Engineer: The target is an RNase H type-1 domain-containing protein: MRHTFMMQKIFVNADGGARGNPGPAAVGIVIYDEQKNLVECYKAYIGETTNNVAEYMALIKALQLAANHTRDEVHVFMDSELVIKQMKGHYRVKASHLLAFFEEAKKCERIFRKVVYTNVSRNTAFQVAADQLVNDALDET

The starting minibinder is: EDEEEEEKLEALAIIMRRMWSVIAALSKSDDDDDDSDDESSERRKPMMEELRLLIRAFFNLDVQ

Co-folded model of the target and the binder:
């Protein structure tokens, strides 16, 4: 890994959503620095799945992308209370299929010295941007 | 270039369809109140192993 351009702290808003539950699904991710300068945007159609699976897939992709910009501190924002609280250890992961995605997210998390999870309203600026990326990906399919 | 991207998108779609099939099977298994017994746990193990492999395959194949 090149060290020359790695940041110490990076911020990520991630959103996953399906049109239907299950239904066509996509992820949207916005990465920015402490000064709120945009570092990266990502969107992708991911196939048919449920909303919770899409949220976890967005988280996993967000952490993969963040690893290109830092190995130190990542602040993750999502409007999914379930995913955020499960990652913080506040909620138990009972559904077997969600446990598999949770485990993968935990593997990605271990890349960093520190990951901070915050549940935010879908109306906050960077979360609106992530949601728009989801809709863009779904509309392009 | 564009052919490579299209091939990756097709492969990701195949993986996602298989993931959905396994997810659906696991969800049916989870709905049974008897799921805590050893026989139910043994049936879920191979499905969970397959799902873990499919998740890794999806994110390792991803172009980003």
């Amino acid at each position: 890994m090149r060290h020359t351009f790695m940041m110490q702290k990076i911020f990520v808003n991630a959103d996953g959503g399906a049109r239907g539950n299950p239904g066509p699904a996509a992820v949207g991710i916005v990465i920015y620095d402490e000064q709120k300068n945009l570092v990266e945007c990502y969107k992708a159609y991911i196939g048919e799945t449920t909303n919770n699976v899409a949220e976890y897939m967005a988280l996993i992709k967000a952490l993969q992308l963040a690893a290109n910009h830092t190995r130190d501190e990542v602040h993750v924002f999502m409007d999914s209370e379930l995913v955020i609280k499960q990652m913080k250890g506040h909620y138990r992961v009972k559904a077997s299929h969600l446990l598999a995605f949770f485990e993968e997210a935990k593997k990605c998390e271990r890349i960093f010295r520190k990951v901070v999870y915050t549940n935010v309203s879908r109306n906050t600026a960077f979360q609106v941007a992530a949601d728009q990326l989801v809709n863009d990906a779904l509309d392009e399919t | 270039e564009d052919e490579e991207e299209e091939e990756k998108l097709e492969a990701l779609a195949i993986i996602m369809r298989r993931m959905w099939s396994v997810i659906a099977a696991l969800s049916k298994s989870d709905d049974d109140d008897d799921d805590s017994d050893d026989e139910s746990s043994e049936r879920r193990k191979p499905m969970m192993e397959e799902l873990r492999l499919l998740i890794r395959a999806f994110f390792n194949l991803d172009v980003q």

Analyst: All structures and binding outcomes here are computed predictions, not measurements.

Engineer: What do the binder edits D30N and R52Q do?

Analyst: Predicted affinity decreases sharply. D30, in the binder's first helix, hydrogen-bonds to target S96, and R52, in its second, forms a salt bridge with target E103. With neutral amides there is no reliable binding pose, so either charge may matter.

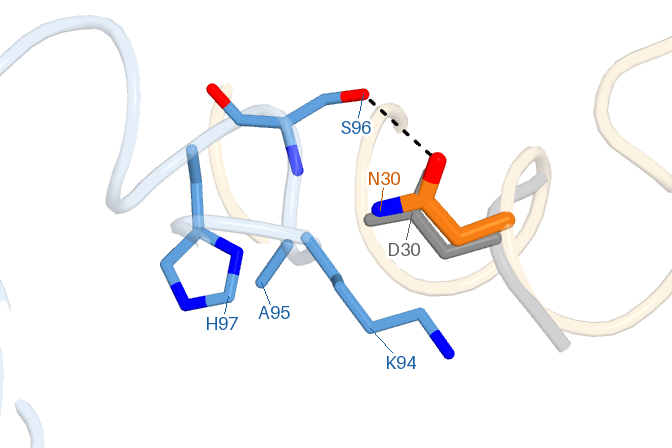
D30N near target S96 and H97, with the old side chain gray, the new one orange and target residues blue. Dashes in these pictures mark polar contacts in a single prediction; the text counts only contacts that most of the models share.

Engineer: And F59V with D62Y?

Analyst: The modelled interface deteriorates badly. Binder F59 rests against target M57, I60, K61 and Q64, while binder D62 bonds to target Y42 and K61. Valine has less reach and tyrosine cannot form the salt bridge, which may explain why the binder's placement becomes uncertain.

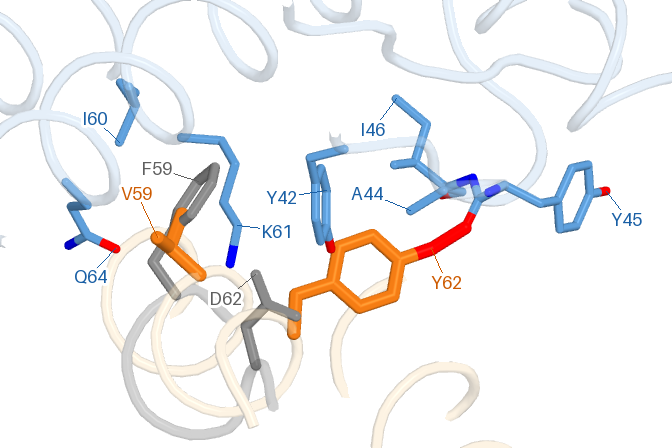
F59V and D62Y beside target Y42, I60, K61 and Q64.

Engineer: How about M48V and R52N?

Analyst: That design is far inferior by the score. It shortens both the methionine lying against target S96, L99 and A100 and the arginine reaching target E103. No dependable pose emerges to show which loss matters.

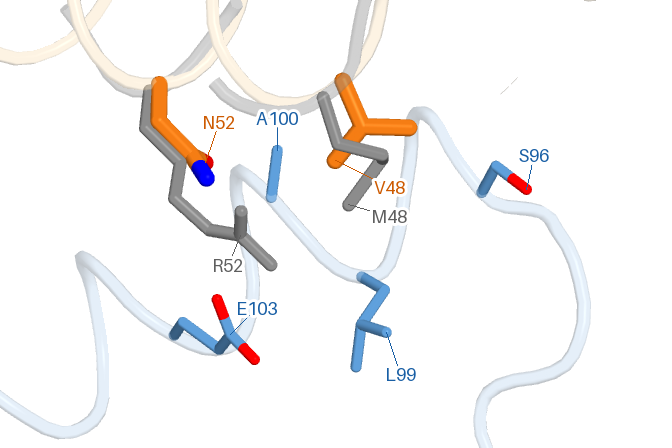
M48V and R52N with target S96, L99, A100 and E103.

Engineer: What happens with I23F and F58V?

Analyst: Predicted affinity decreases steeply, so the starting design stays. Binder I23 fits against target V53, H97 and F101, and binder F58 covers target I46 and M57. The edits might crowd one patch and underfill the other, but the new pose is too uncertain to tell.

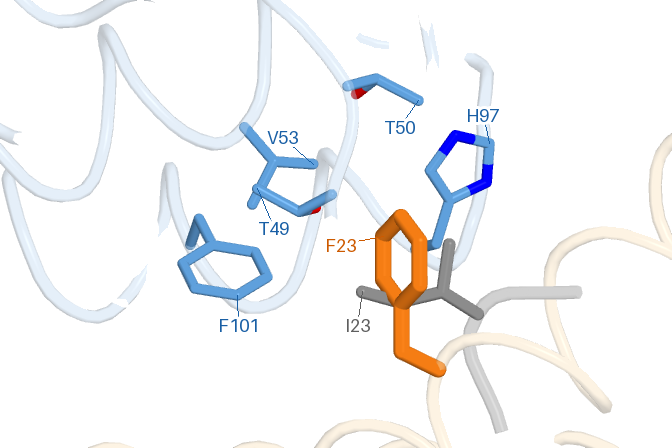
I23F among target V53, H97 and F101.

Engineer: What about W20E and S36G?

Analyst: The modelled interface improves, and both edits carry forward. On the first helix, tryptophan touches target P22, T49 and T50, whereas glutamate lies against target E48 and T49. A polar side chain may suit that threonine-bearing surface. Binder loop position 36 makes no lasting contact either way, though its contribution cannot be excluded.

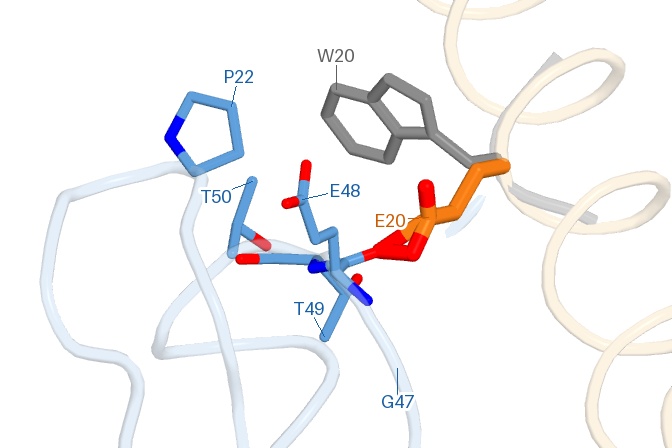
W20E near target P22, E48, T49 and T50.

Engineer: On that background, what do L26F and F59N give?

Analyst: A large decrease in predicted affinity, with no trustworthy pose. Binder L26 sits against target S96 and H97, where a ring may be too bulky. Asparagine at binder position 59 probably leaves target M57 and I60 poorly covered.

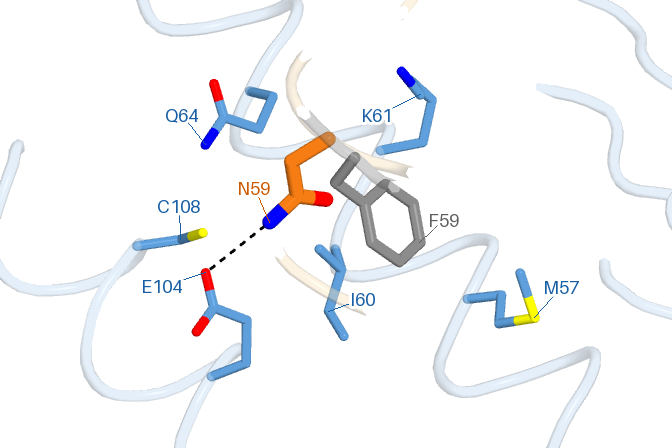
F59N beside target M57, I60, K61 and Q64.

Engineer: And I55L with F59Y?

Analyst: By the score, it is far inferior to the best design so far. Leucine retains isoleucine's contacts with target A100, F101 and E104. Tyrosine hydrogen-bonds to the backbone of target M57 but gives up packing against M57 and K61. Accommodating its hydroxyl may displace the ring, although leucine's shape could also cost something.

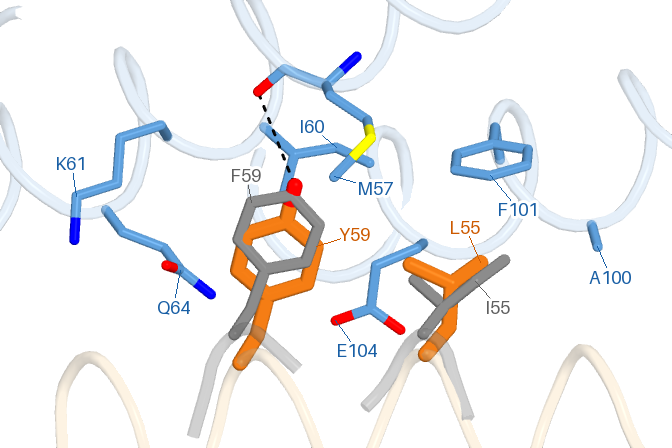
F59Y and I55L with target M57, I60, Q64 and F101.

Engineer: How do M19Y and I23N fare?

Analyst: The modelled interface deteriorates severely, leaving no convincing pose. Binder M19 only grazes target M57 and F101, and tyrosine adds bulk there. Asparagine replaces the isoleucine facing target V53, H97 and F101, where burying an amide is probably costly.

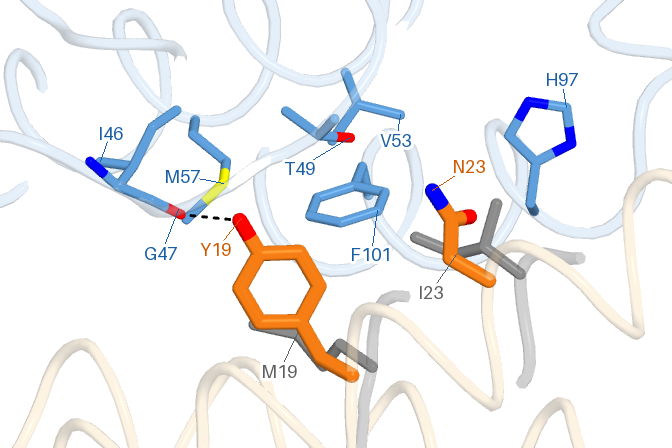
I23N and M19Y near target V53, M57, H97 and F101.

Engineer: What comes of M48I and F58W?

Analyst: Predicted affinity increases, making this the best design so far. Binder F58 by now contacts only target M57, while the larger tryptophan spans I46 too, plausibly burying more nonpolar surface. Isoleucine keeps target S96 and A100 but drops L99. Binder R52 also settles against target A100, E103 and E104, while binder I23 loses target V53. Neither edit can be credited alone.

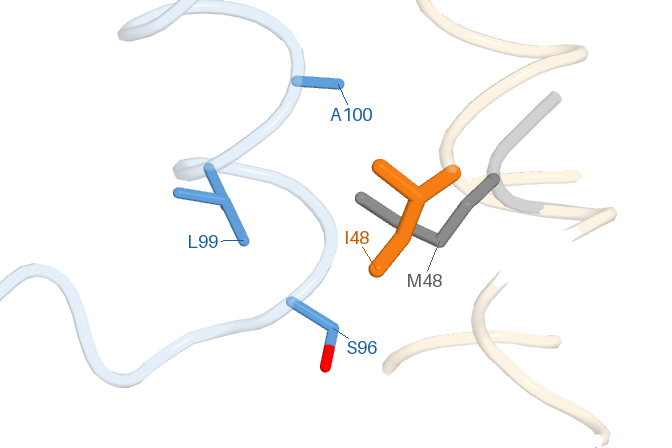
M48I beside target S96, L99 and A100.

Engineer: What about I23T and L51A?

Analyst: This design is greatly inferior by the score. Threonine still meets target H97 and F101, though it is more polar. Binder L51, on the second helix, contacts target H97, A100 and F101, whereas alanine merely brushes A100, probably leaving a hollow in the interface.

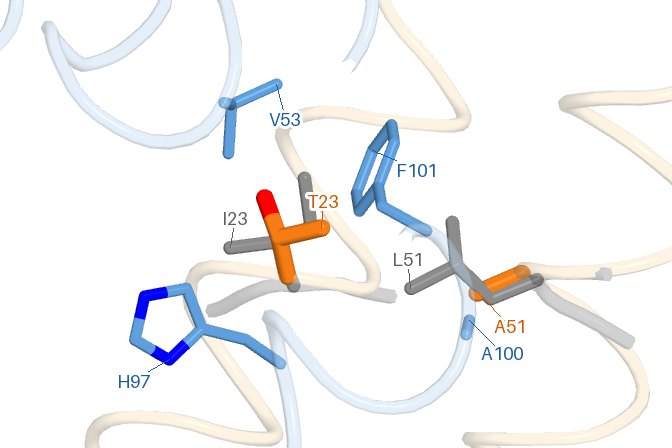
I23T and L51A with target V53, H97, A100 and F101.

Engineer: And W58Y with F59Q?

Analyst: Predicted affinity decreases greatly. Tyrosine keeps target I46 and M57 and adds a hydrogen bond to the I46 backbone. Glutamine hydrogen-bonds to target K61 but loses phenylalanine's contact with M57. The new bonds apparently fail to repay the lost aromatic surface.

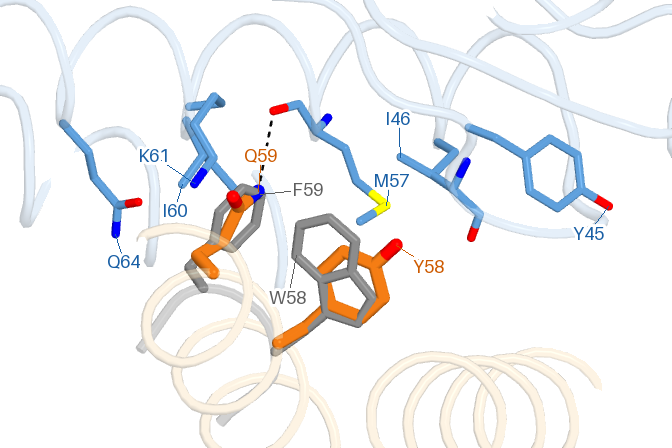
F59Q and W58Y near target I46, M57, I60 and K61.

Engineer: What do M16R and I23V do?

Analyst: They make the modelled interface deteriorate sharply. On the first helix, methionine lies across target I46, T49 and M57, but arginine reaches only I46 and G47, and its charge may suit this patch poorly. The smaller valine retains target H97 and F101. Binder E20 also loses its hydrogen bond to target T49.

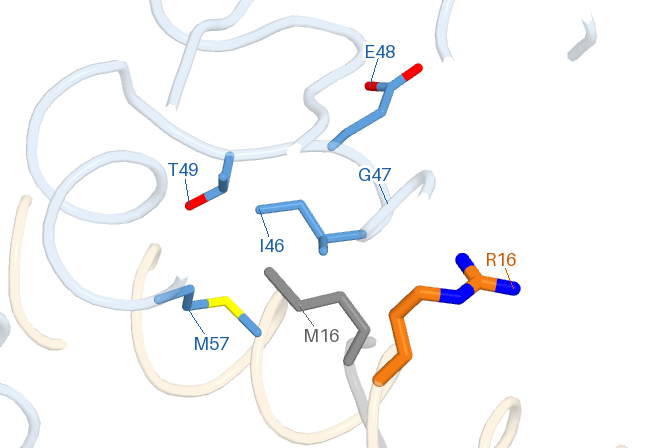
M16R beside target I46, G47, T49 and M57.

Engineer: How about I23K and I48L?

Analyst: By the score, the result is much inferior. Lysine keeps target H97 but loses F101, as does binder L51, suggesting that charge is unwelcome beside that ring. Leucine scarcely reaches target S96 and A100, which isoleucine rests against.

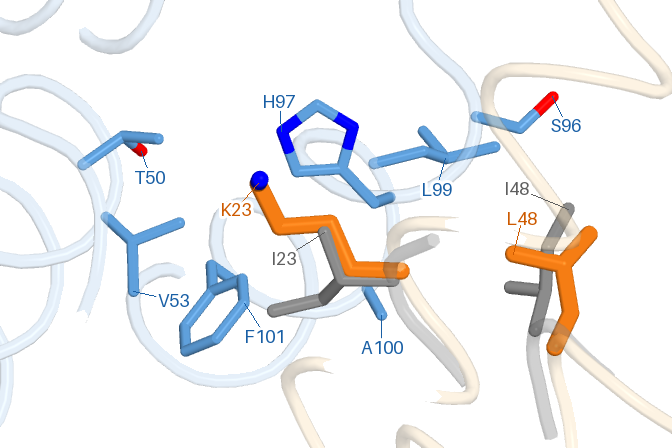
I23K and I48L with target S96, H97, A100 and F101.

Engineer: What follows from R44G and R52N?

Analyst: A steep decrease in predicted affinity. Glycine removes a hydrogen bond to target S96 and may loosen the binder's second helix. Asparagine still touches target A100 but forfeits arginine's salt bridges to E103 and E104, an acidic pair that seems to favor a long, positive partner.

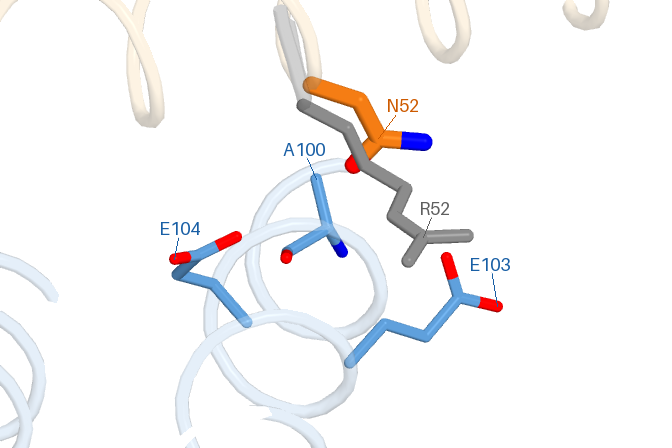
R52N near target A100, E103 and E104.

Engineer: And M16F with V63A?

Analyst: The modelled interface improves, and both edits are kept. Phenylalanine holds methionine's contacts with target I46, T49 and M57 and adds G47, perhaps because a flat ring lies well over that strand. Binder M19 now engages target M57 and F101, and binder I23 regains target V53. Binder position 63, late in the second helix, only skims the target before and after. That points toward the ring without isolating it.

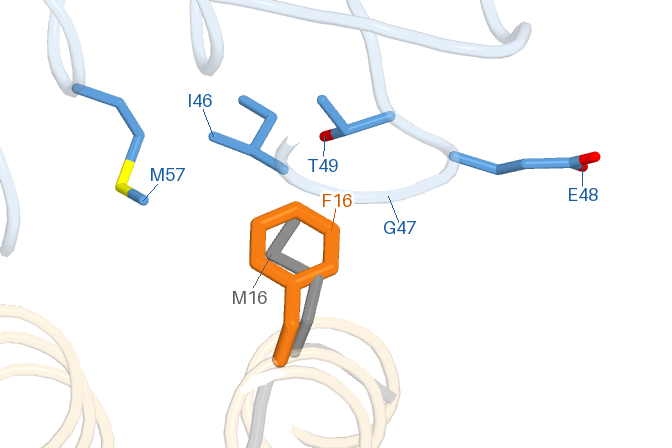
M16F beside target I46, G47, T49 and M57.

Engineer: What about I48V and I55T?

Analyst: Predicted affinity decreases. Valine keeps target S96 and A100 and adds L99, but threonine holds only target F101, losing A100 and E104. A smaller, polar side chain may fill that spot poorly. Binder R52 also comes near target K107, a possible repulsion.

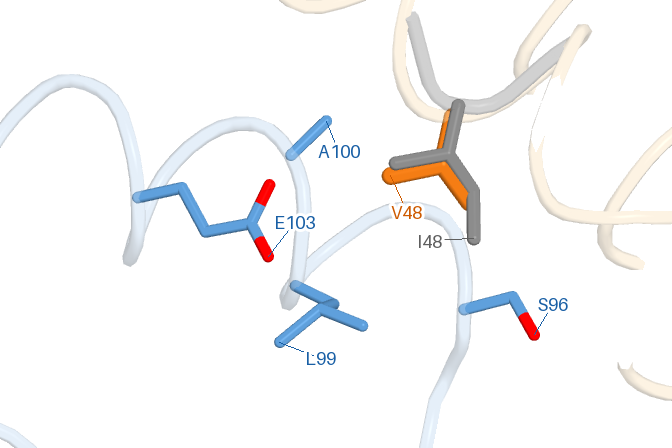
I48V with target S96, L99 and A100.

Engineer: How do D33P and R44N fare?

Analyst: The design is far inferior by the score. Asparagine hardly reaches target S96, losing arginine's hydrogen bond. Binder position 33 has no stable contact either way, but proline could strain its loop. Binder F16 loses its contact with target T49, and binder E20 its hydrogen bond there, hinting at a wider shift.

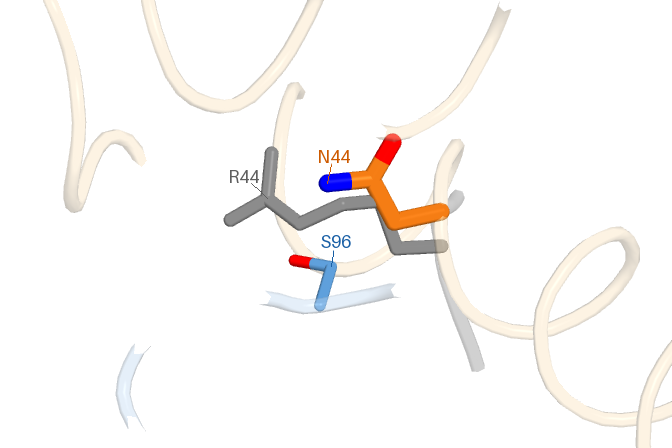
R44N beside target S96.

Engineer: Which design is best overall?

Analyst: The one carrying M16F, W20E, S36G, M48I, F58W and V63A. It is far superior to the start by the score, with a confidently predicted interface: EDEEEEEKLEALAIIFRRMESVIAALSKSDDDDDDGDDESSERRKPMIEELRLLIRAWFNLDAQ

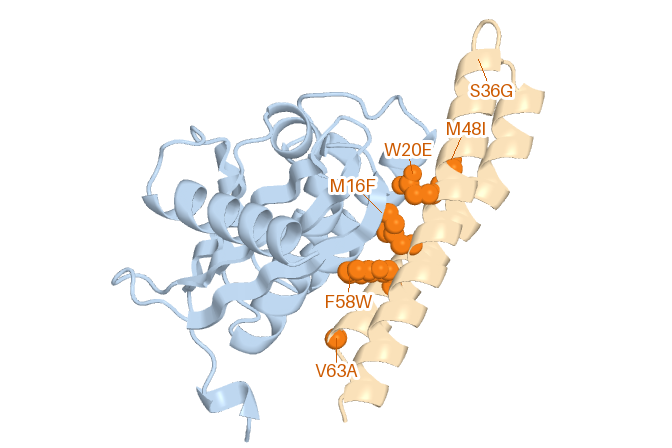
The whole final complex, with the target pale blue, the binder pale orange and side chains that differ from the start as orange spheres.

Engineer: So what does this target want from a binder?

Analyst: The predictions favor a nonpolar center spread over both helices. Aromatic binder residues F16, W58 and F59 cover the target surface around I46, M57 and I60. Aliphatic binder residues M19, I23, L51 and I55 surround target F101, while binder L26 and I48 sit by target S96.

Around that center they favor polar partners: binder E20 for target T49, binder D30 and R44 for target S96, binder R52 and R56 for the target's acidic E103 and E104 patch, and binder D62 for target Y42 and K61.

They disfavor designs that shrink the central side chains, put charge or polarity among them, or remove the arginines at binder positions 44 and 52. Every design replacing binder I23 or F59 fares much worse, even when new hydrogen bonds form. Because the edits come in pairs, each of these preferences remains an inference.